Interviewer: The target is a tick protein from Rhipicephalinae, of the "Metastriate one of each" family. Its sequence is: MVASAAAYVTSSDCDFSDIDLDGAVERILATLPKNVTVKGDEFQPVFQGLEVGGVVAAGMNQIKRYGALKPFCVDKQRFLEVEFIDNADVAFYFPWRTCSGNEGKVMMHAEFSRFTVIFRVEGGGFAGNSVLRYEGPTVPVNTHNVHVIIEGAGSVGRIFSGVLSRVLSSFANEFWNDEFFGLFRAFVQKALE

The starting minibinder, 85 residues long, is: GYEISEERLDRLFDLFLKRVKERGKEYIFKRLKLSEDNQRAIFSGFVDLNAEEYKGMSDDEIVEIVFERLIKSLEQMMKIFGLDR

Folding the sequences together gives this model.
């Protein structure tokens, strides 16, 4: 009584005909905001005579699907694996200012970031019999070159930007993985309420 | 204005690294994944920023001031970016 994995996977109990999976995913993406305040707007000192303000994420609404949807079942539970891509459109902005009145911003962005999310498909949705639920995890597939760009420097600002660039670049990938994917998860979960 | 020679900067940096080790602050550079080259560049930036202030000071006096400023700044950056946990 051993069925091949391919034969078992194609059984009628793994059926997604009661939901428009493409439409459901596109509706999630359509709710993503253009701008998000990630941390409050209070300036905090970070360097002698230099302050950094609150963090804003921009371009979340530009995240797209990457590739085909991958529906699957484990036992009688239906799932959907979706890959997403940020193609250099998402950035974190940190304003900076000096006590002498100079100001500018720090921008951090990936050249691209691909990641997957697993959703659970559950029945009882308003527009149909089934809805998506966040199952997780959000898994990075590839995050390529997180860049830190500092704008608005003068001669004193060149020294500040040199220091900031080296410090921020040293943990840019870690910050991206922690903040970007956490933010994406939060908005996806909100979109699915 | 006043500039600190490359030779003196090397001595100051060596003293700075010794101070970091003595005061148990190596963990900051490890957490921030700062290479020694980046640590040197950051240290040089902190020295250059206030070079006029250091005129007439001994190496130990300069290193003490720069150490306190630099370490405090890195600790604050770690706090702002959630790296102090």
């Amino acid at each position: 009584m051993v069925a091949s994995a391919a034969a078992y996977v194609t059984s009628s109990d793994c059926d997604f005909s009661d939901i428009d999976l493409d439409g459901a995913v596109e509706r999630i993406l359509a709710t993503l905001p253009k701008n998000v305040t990630v941390k409050g707007d209070e300036f905090q000192p970070v360097f002698q005579g230099l302050e950094v303000g609150g963090v804003v994420a921009a371009g979340m609404n530009q995240i797209k699907r990457y590739g085909a949807l991958k529906p699957f079942c484990v036992d009688k539970q239906r799932f959907l694996e979706v890959e997403f891509i940020d193609n250099a459109d998402v950035a974190f902005y940190f304003p900076w200012r000096t006590c002498s009145g100079n100001e500018g911003k720090v921008m951090m962005h990936a050249e691209f970031s691909r990641f997957t999310v697993i959703f659970r498909v559950e029945g009882g949705g308003f527009a149909g019999n089934s809805v998506l639920r966040y199952e997780g995890p959000t898994v990075p597939v590839n995050t390529h070159n997180v860049h830190v760009i500092i704008e608005g420097a003068g001669s004193v600002g060149r020294i500040f930007s040199g220091v900031l660039s080296r410090v921020l670049s040293s943990f840019a990938n870690e910050f991206w993985n922690d903040e970007f994917f956490g933010l994406f998860r939060a908005f996806v979960q909100k979109a699915l309420e | 204005g006043y500039e600190i020679s490359e030779e003196r900067l090397d001595r100051l940096f060596d003293l700075f690294l010794k101070r970091v080790k003595e005061r148990g602050k190596e963990y900051i550079f490890k957490r921030l994944k700062l290479s020694e080259d980046n640590q040197r560049a950051i240290f040089s930036g902190f020295v250059d920023l206030n070079a006029e202030e250091y005129k007439g000071m001994s190496d130990d006096e300069i290193v003490e001031i720069v150490f306190e400023r630099l370490i405090k700044s890195l600790e604050q950056m770690m706090k702002i970016f959630g790296l102090d946990r």

Where does it sit?

Designer: Against a largely hydrophobic helical stretch of the target, from Arg158 to Phe175, and neighbouring strands. All structures and outcomes here come from a prediction model, and real binding may differ.

Interviewer: Suppose the binder has tyrosine in place of Arg31. Is that an upgrade?

Designer: No, a predicted downgrade. Arg31, in binder helix 2, forms a salt bridge with the target's Glu174. Tyrosine lacks the charge, which may explain the loss, though its placement is uncertain. The starting design remains our template, the best so far.

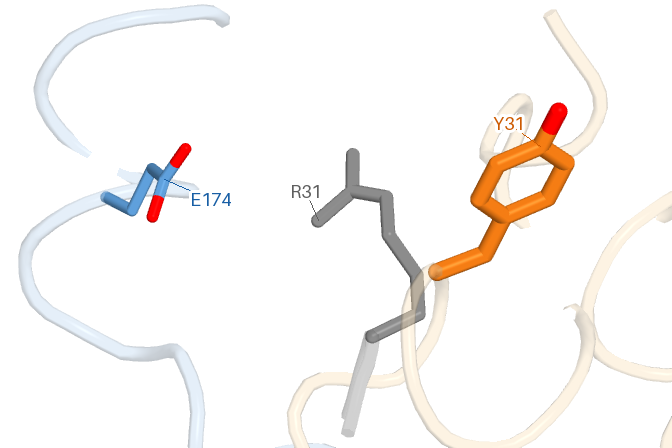
Tyrosine (orange) in place of Arg31 (gray), with the target's Glu174 (blue). Dashes in these pictures mark polar contacts in a single prediction; the discussion ignores those that don't recur across predictions.

Interviewer: Is the effect of glutamate in place of Asp48 positive, negative or null?

Designer: Positive for predicted affinity, so it joins the template. Aspartate, in helix 3, only grazes the target's Ile159, whereas glutamate forms a salt bridge with its Arg158. The extra methylene probably brings the charge within reach.

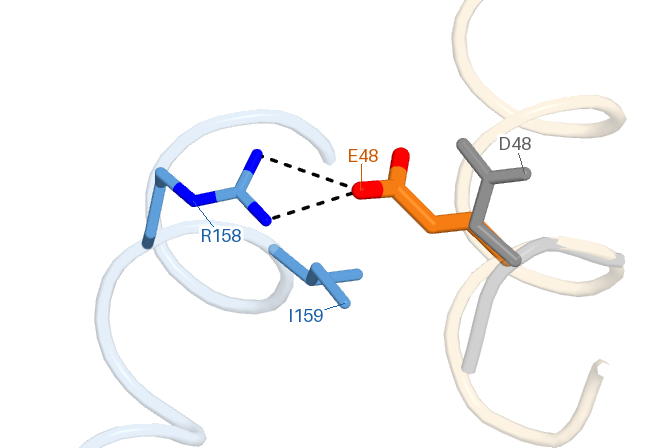
Glutamate in place of Asp48, with target Arg158 and Ile159.

Interviewer: Characterise the effect of valine in place of Leu49.

Designer: Unfavourable: modelled binding suffers, and leucine stays. This helix 3 leucine rests against the target's Ile159. Valine touches both that residue and Phe160, so the contacts alone don't explain the decline.

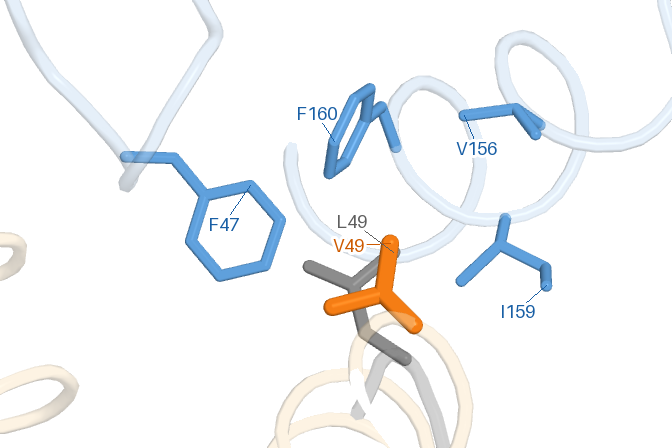
Valine in place of Leu49, with target Phe47, Val156, Ile159 and Phe160.

Interviewer: Would valine in place of Asn50 improve binding?

Designer: No, it is expected to weaken it, so asparagine stays. Both merely brush the target's Gln48 from helix 3, leaving the cause unclear.

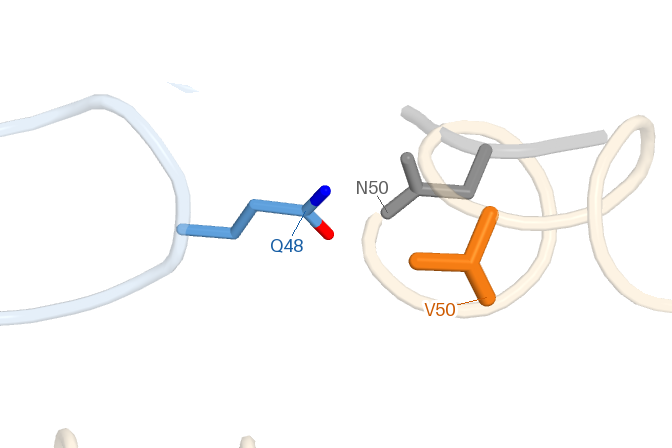
Valine in place of Asn50, with target Gln48.

Interviewer: Which way does affinity move with valine in place of Leu74?

Designer: Sharply down in the prediction, with no reliable pose. Leu74, in helix 4, lies against the target's Val167. Valine is shorter and less suited to helices, and either could matter. The template keeps leucine.

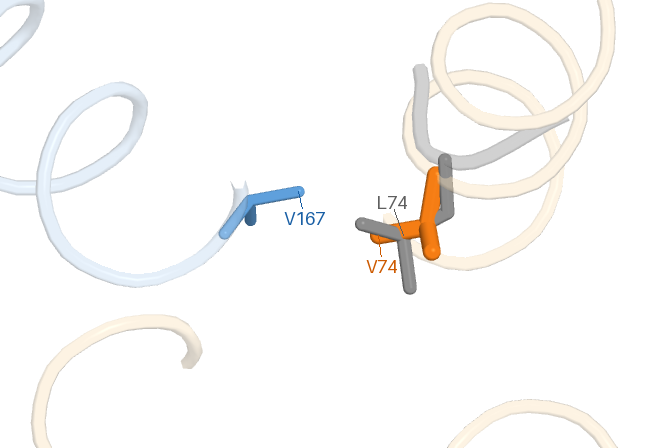
Valine in place of Leu74, with target Val167.

Interviewer: How would you describe a step with glycine in place of Ala41 and isoleucine in place of Phe46?

Designer: Neutral: computed binding is about the same, and neither helix 3 mutation is kept. Isoleucine preserves phenylalanine's contacts with target Phe47 and Val163. Glycine nearly loses alanine's contact with target Arg166, while binder Asn38 gains a hydrogen bond to target Ser170. These effects may offset each other.

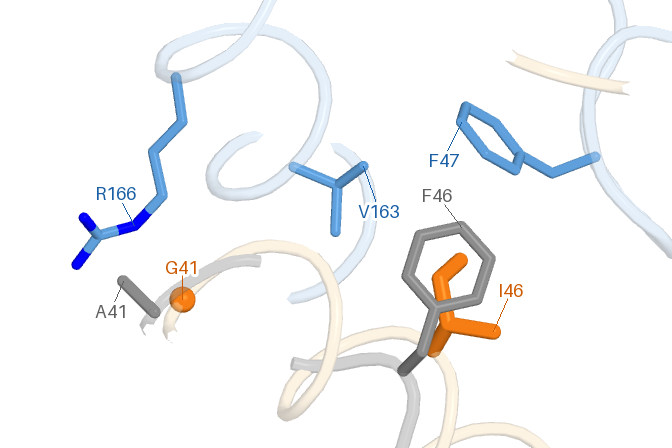
Glycine in place of Ala41 and isoleucine in place of Phe46, with target Phe47, Val163 and Arg166.

Interviewer: Take valine in place of Ile42 and leucine in place of Gly45. An upgrade?

Designer: Yes, a predicted upgrade, and both enter the template's helix 3. Where glycine hardly reaches the target, leucine covers its Ile159, Gly162 and Val163, plausibly filling a hydrophobic gap. Position 42 keeps target Arg166 but loses Val167, which binder Leu34 now meets. Binder Asn38 also gains a hydrogen bond to target Ser170. Neither mutation can take sole credit.

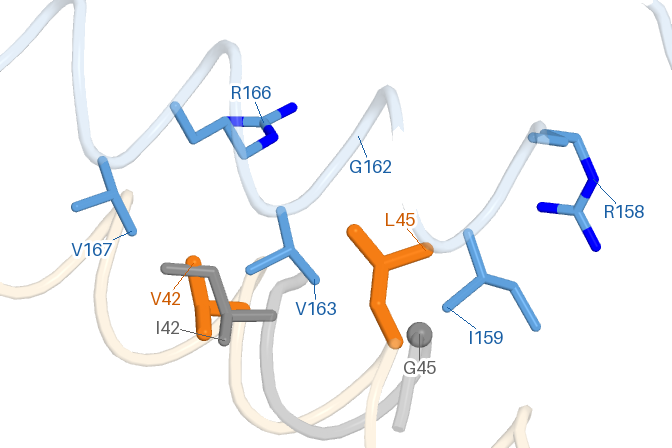
Valine in place of Ile42 and leucine in place of Gly45, with target Ile159, Gly162, Val163, Arg166 and Val167.

Interviewer: Is isoleucine in place of Leu45 positive, negative or null?

Designer: Negative for modelled affinity, so leucine stays. Isoleucine retains the target's Gly162 and Val163, but both it and binder Glu48 lose their packing against target Ile159. Leucine's branching seems to fit this surface better.

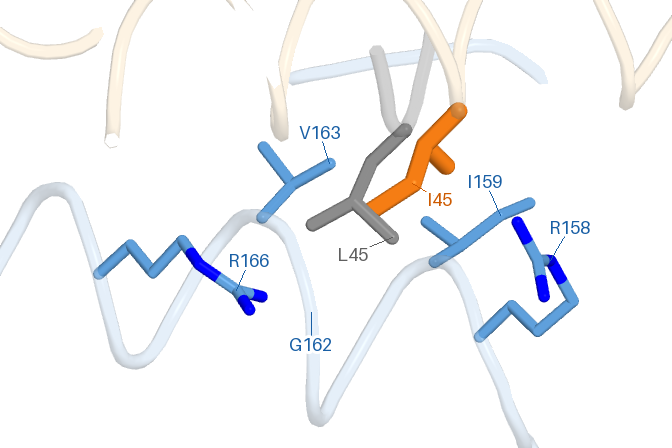
Isoleucine in place of Leu45, with target Ile159, Gly162 and Val163.

Interviewer: Characterise phenylalanine in place of Leu32.

Designer: Unfavourable for predicted binding, and it is dropped. Both side chains reach from helix 2 to the target's Val167 and Phe171. Phenylalanine's backbone gains a hydrogen bond to target Ser170, but binder Asn38 loses its own. The larger ring may shift the local fit.

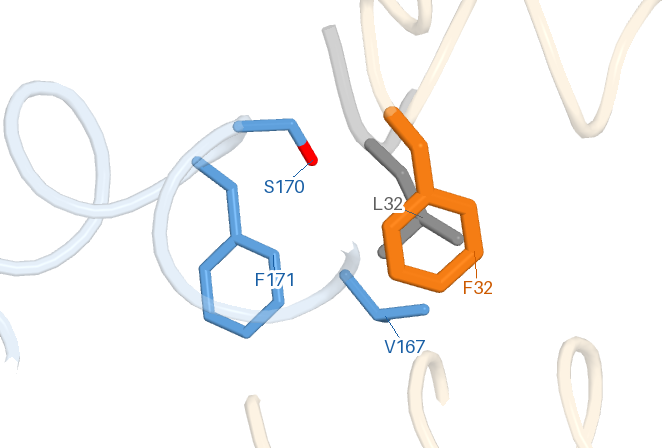
Phenylalanine in place of Leu32, with target Val167, Ser170 and Phe171.

Interviewer: Suppose we have isoleucine in place of Phe81 and phenylalanine in place of Leu83. Does that help?

Designer: No, it is a large predicted downgrade, and neither is kept. Phe81, in helix 4, nestles among the target's Phe94, Leu168, Phe171 and Phe175. Binder Leu83, in the following loop, also meets target Phe171. The variant cannot be placed reliably, and this step doesn't separate the mutations.

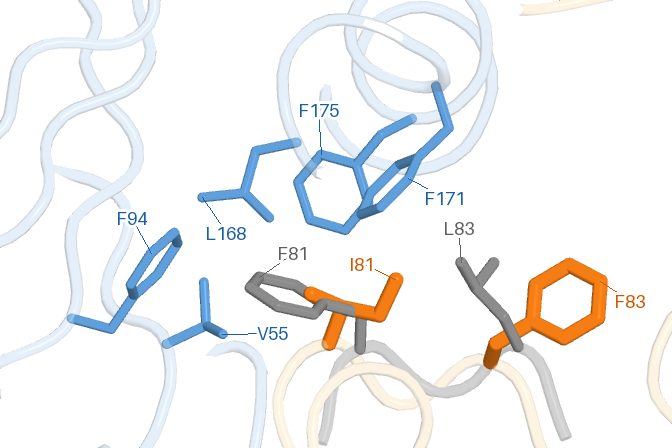
Isoleucine in place of Phe81 and phenylalanine in place of Leu83, overlaid on the template's pose, with target Phe94, Leu168, Phe171 and Phe175.

Interviewer: Does glycine in place of Gln76 raise affinity, lower it or leave it alone?

Designer: Computed affinity hardly moves, and the template stands. Helix 4 loses a hydrogen bond to target Gln44, while binder Val42 gains contact with target Val163. The bond may be worth little, or the new packing may compensate.

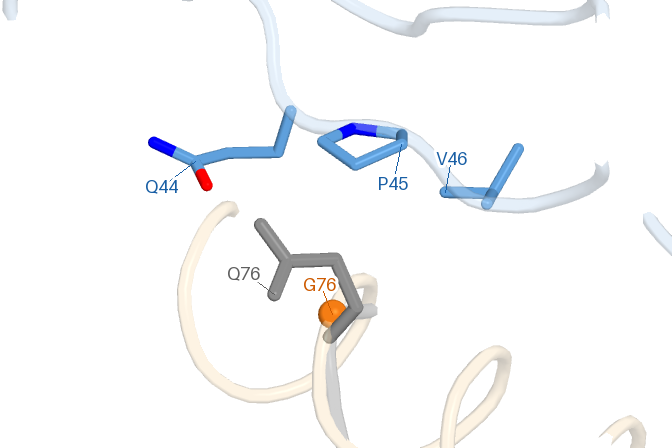
Glycine in place of Gln76, with target Gln44, Pro45 and Val46.

Interviewer: How do you rate serine in place of Arg31 together with glutamate in place of Gly82?

Designer: Strongly unfavourable in the model, with no dependable pose, so both are dropped. Serine cannot reproduce arginine's salt bridge to target Glu174. Gly82 only skims target Lys39, but replacing it could strain the binder's loop. Either mutation might be responsible.

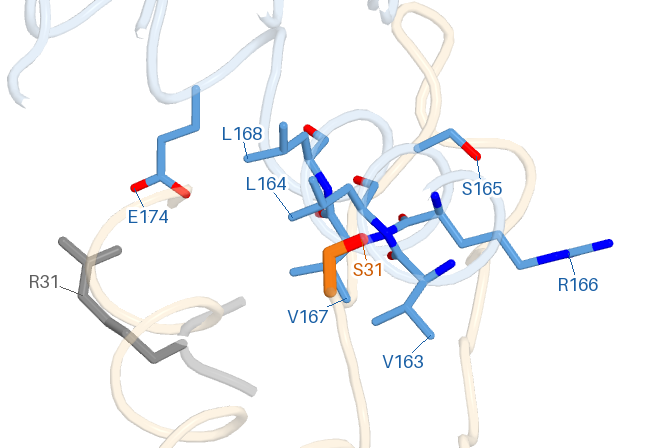
Serine in place of Arg31, overlaid on the template's pose, with target Val163 through Leu168 and Glu174.

Interviewer: Would alanine in place of Leu32 be an upgrade?

Designer: No, a large downgrade is expected, and leucine stays. The new pose is uncertain, but alanine is probably too short to replace leucine against target Val167 and Phe171. Since phenylalanine also falls short, this position appears sensitive to size.

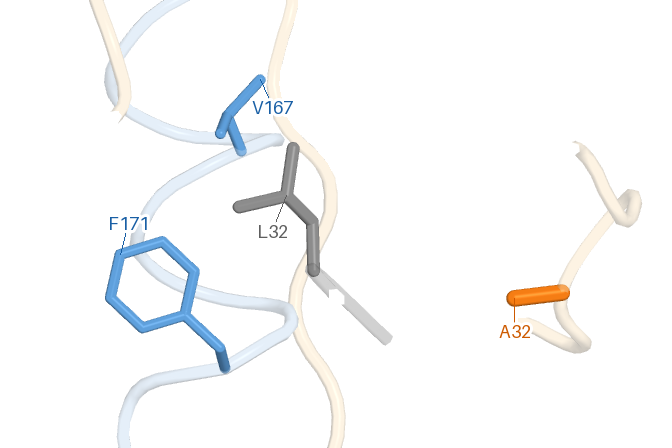
Alanine in place of Leu32, overlaid on the template's pose, with target Val167 and Phe171.

Interviewer: And isoleucine in place of Phe81 alone: positive, negative or null?

Designer: Strongly negative for predicted affinity, even with Leu83 intact, so phenylalanine stays. No trustworthy pose emerges. Presumably isoleucine cannot match a broad, flat ring among the target's aromatic side chains.

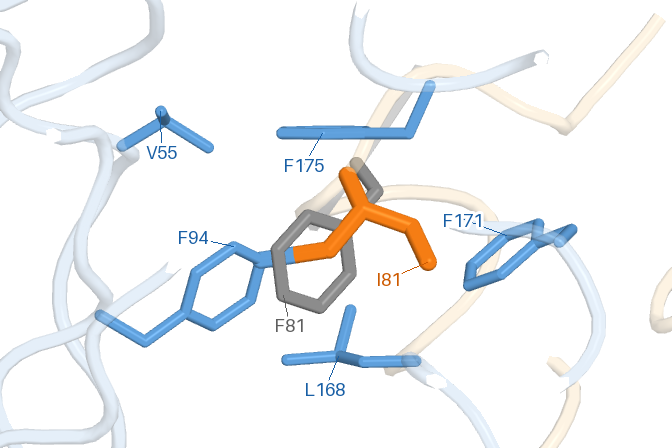
Isoleucine in place of Phe81, with target Val55, Phe94, Leu168, Phe171 and Phe175.

Interviewer: Characterise histidine in place of Lys33.

Designer: Favourable: modelled binding improves, and the template takes it. This loop lysine forms a salt bridge with target Glu174. Histidine makes a hydrogen bond there instead and also leans against target Phe171. Its polar ring seems suited to this border between charged and hydrophobic surface.

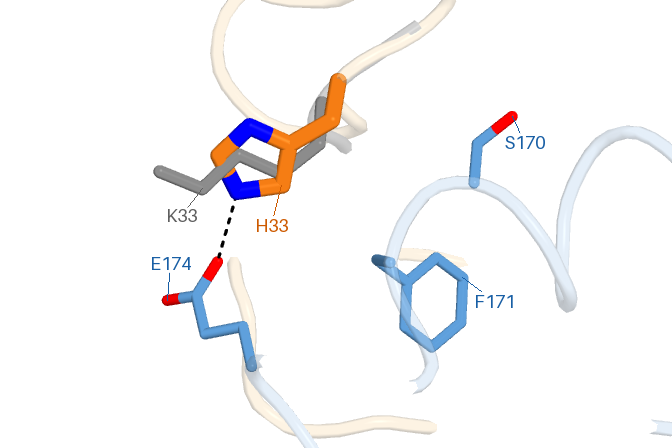
Histidine in place of Lys33, with target Ser170, Phe171 and Glu174.

Interviewer: Suppose asparagine goes in place of Ala41. Any gain?

Designer: No, the prediction is more of a wash, so alanine stays. Both rest against the target's Arg166, and the amide adds no new interaction.

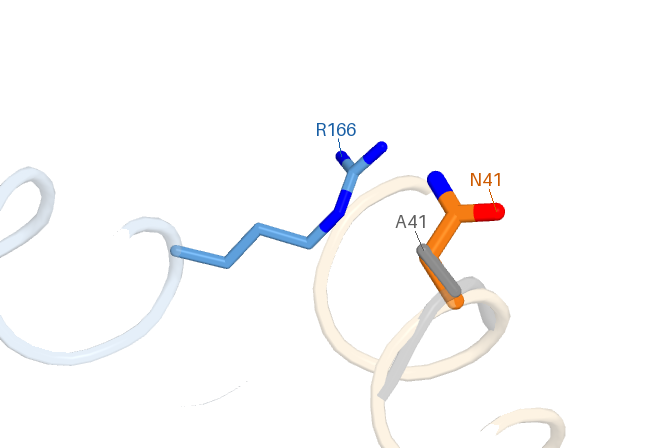
Asparagine in place of Ala41, with target Arg166.

Interviewer: Which design comes out best overall?

Designer: The one carrying His33, Val42, Leu45 and Glu48. It is predicted to bind far better than the start, with a confidently modelled interface. Its sequence is: GYEISEERLDRLFDLFLKRVKERGKEYIFKRLHLSEDNQRAVFSLFVELNAEEYKGMSDDEIVEIVFERLIKSLEQMMKIFGLDR

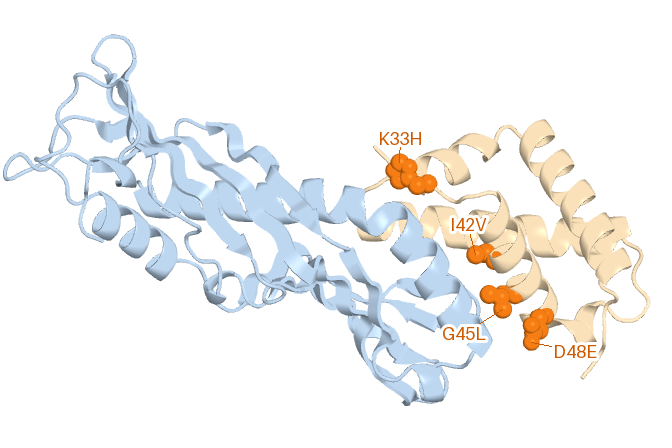
The final complex, with the target pale blue, the binder pale orange and side chains that differ from the start as orange spheres.

Interviewer: What does this target want from a binder?

Designer: The predictions favour closely fitted hydrophobic side chains: phenylalanine at binder position 81 for the target's aromatic cluster, leucines at 32 and 74 for its Val167 and Phe171 patch, and leucines at 45 and 49 around its Ile159. Beside these, they favour binder Arg31 and His33 facing target Glu174, and binder Glu48 reaching target Arg158.

Binder positions 41, 46 and 76 appear more forgiving. The changes to avoid, by these predictions, are removing the charge at 31 or the ring at 81, resizing Leu32, and putting isoleucine at 45 or valine at 49, 50 or 74. Being hydrophobic does not seem enough here, since reach and shape must also match.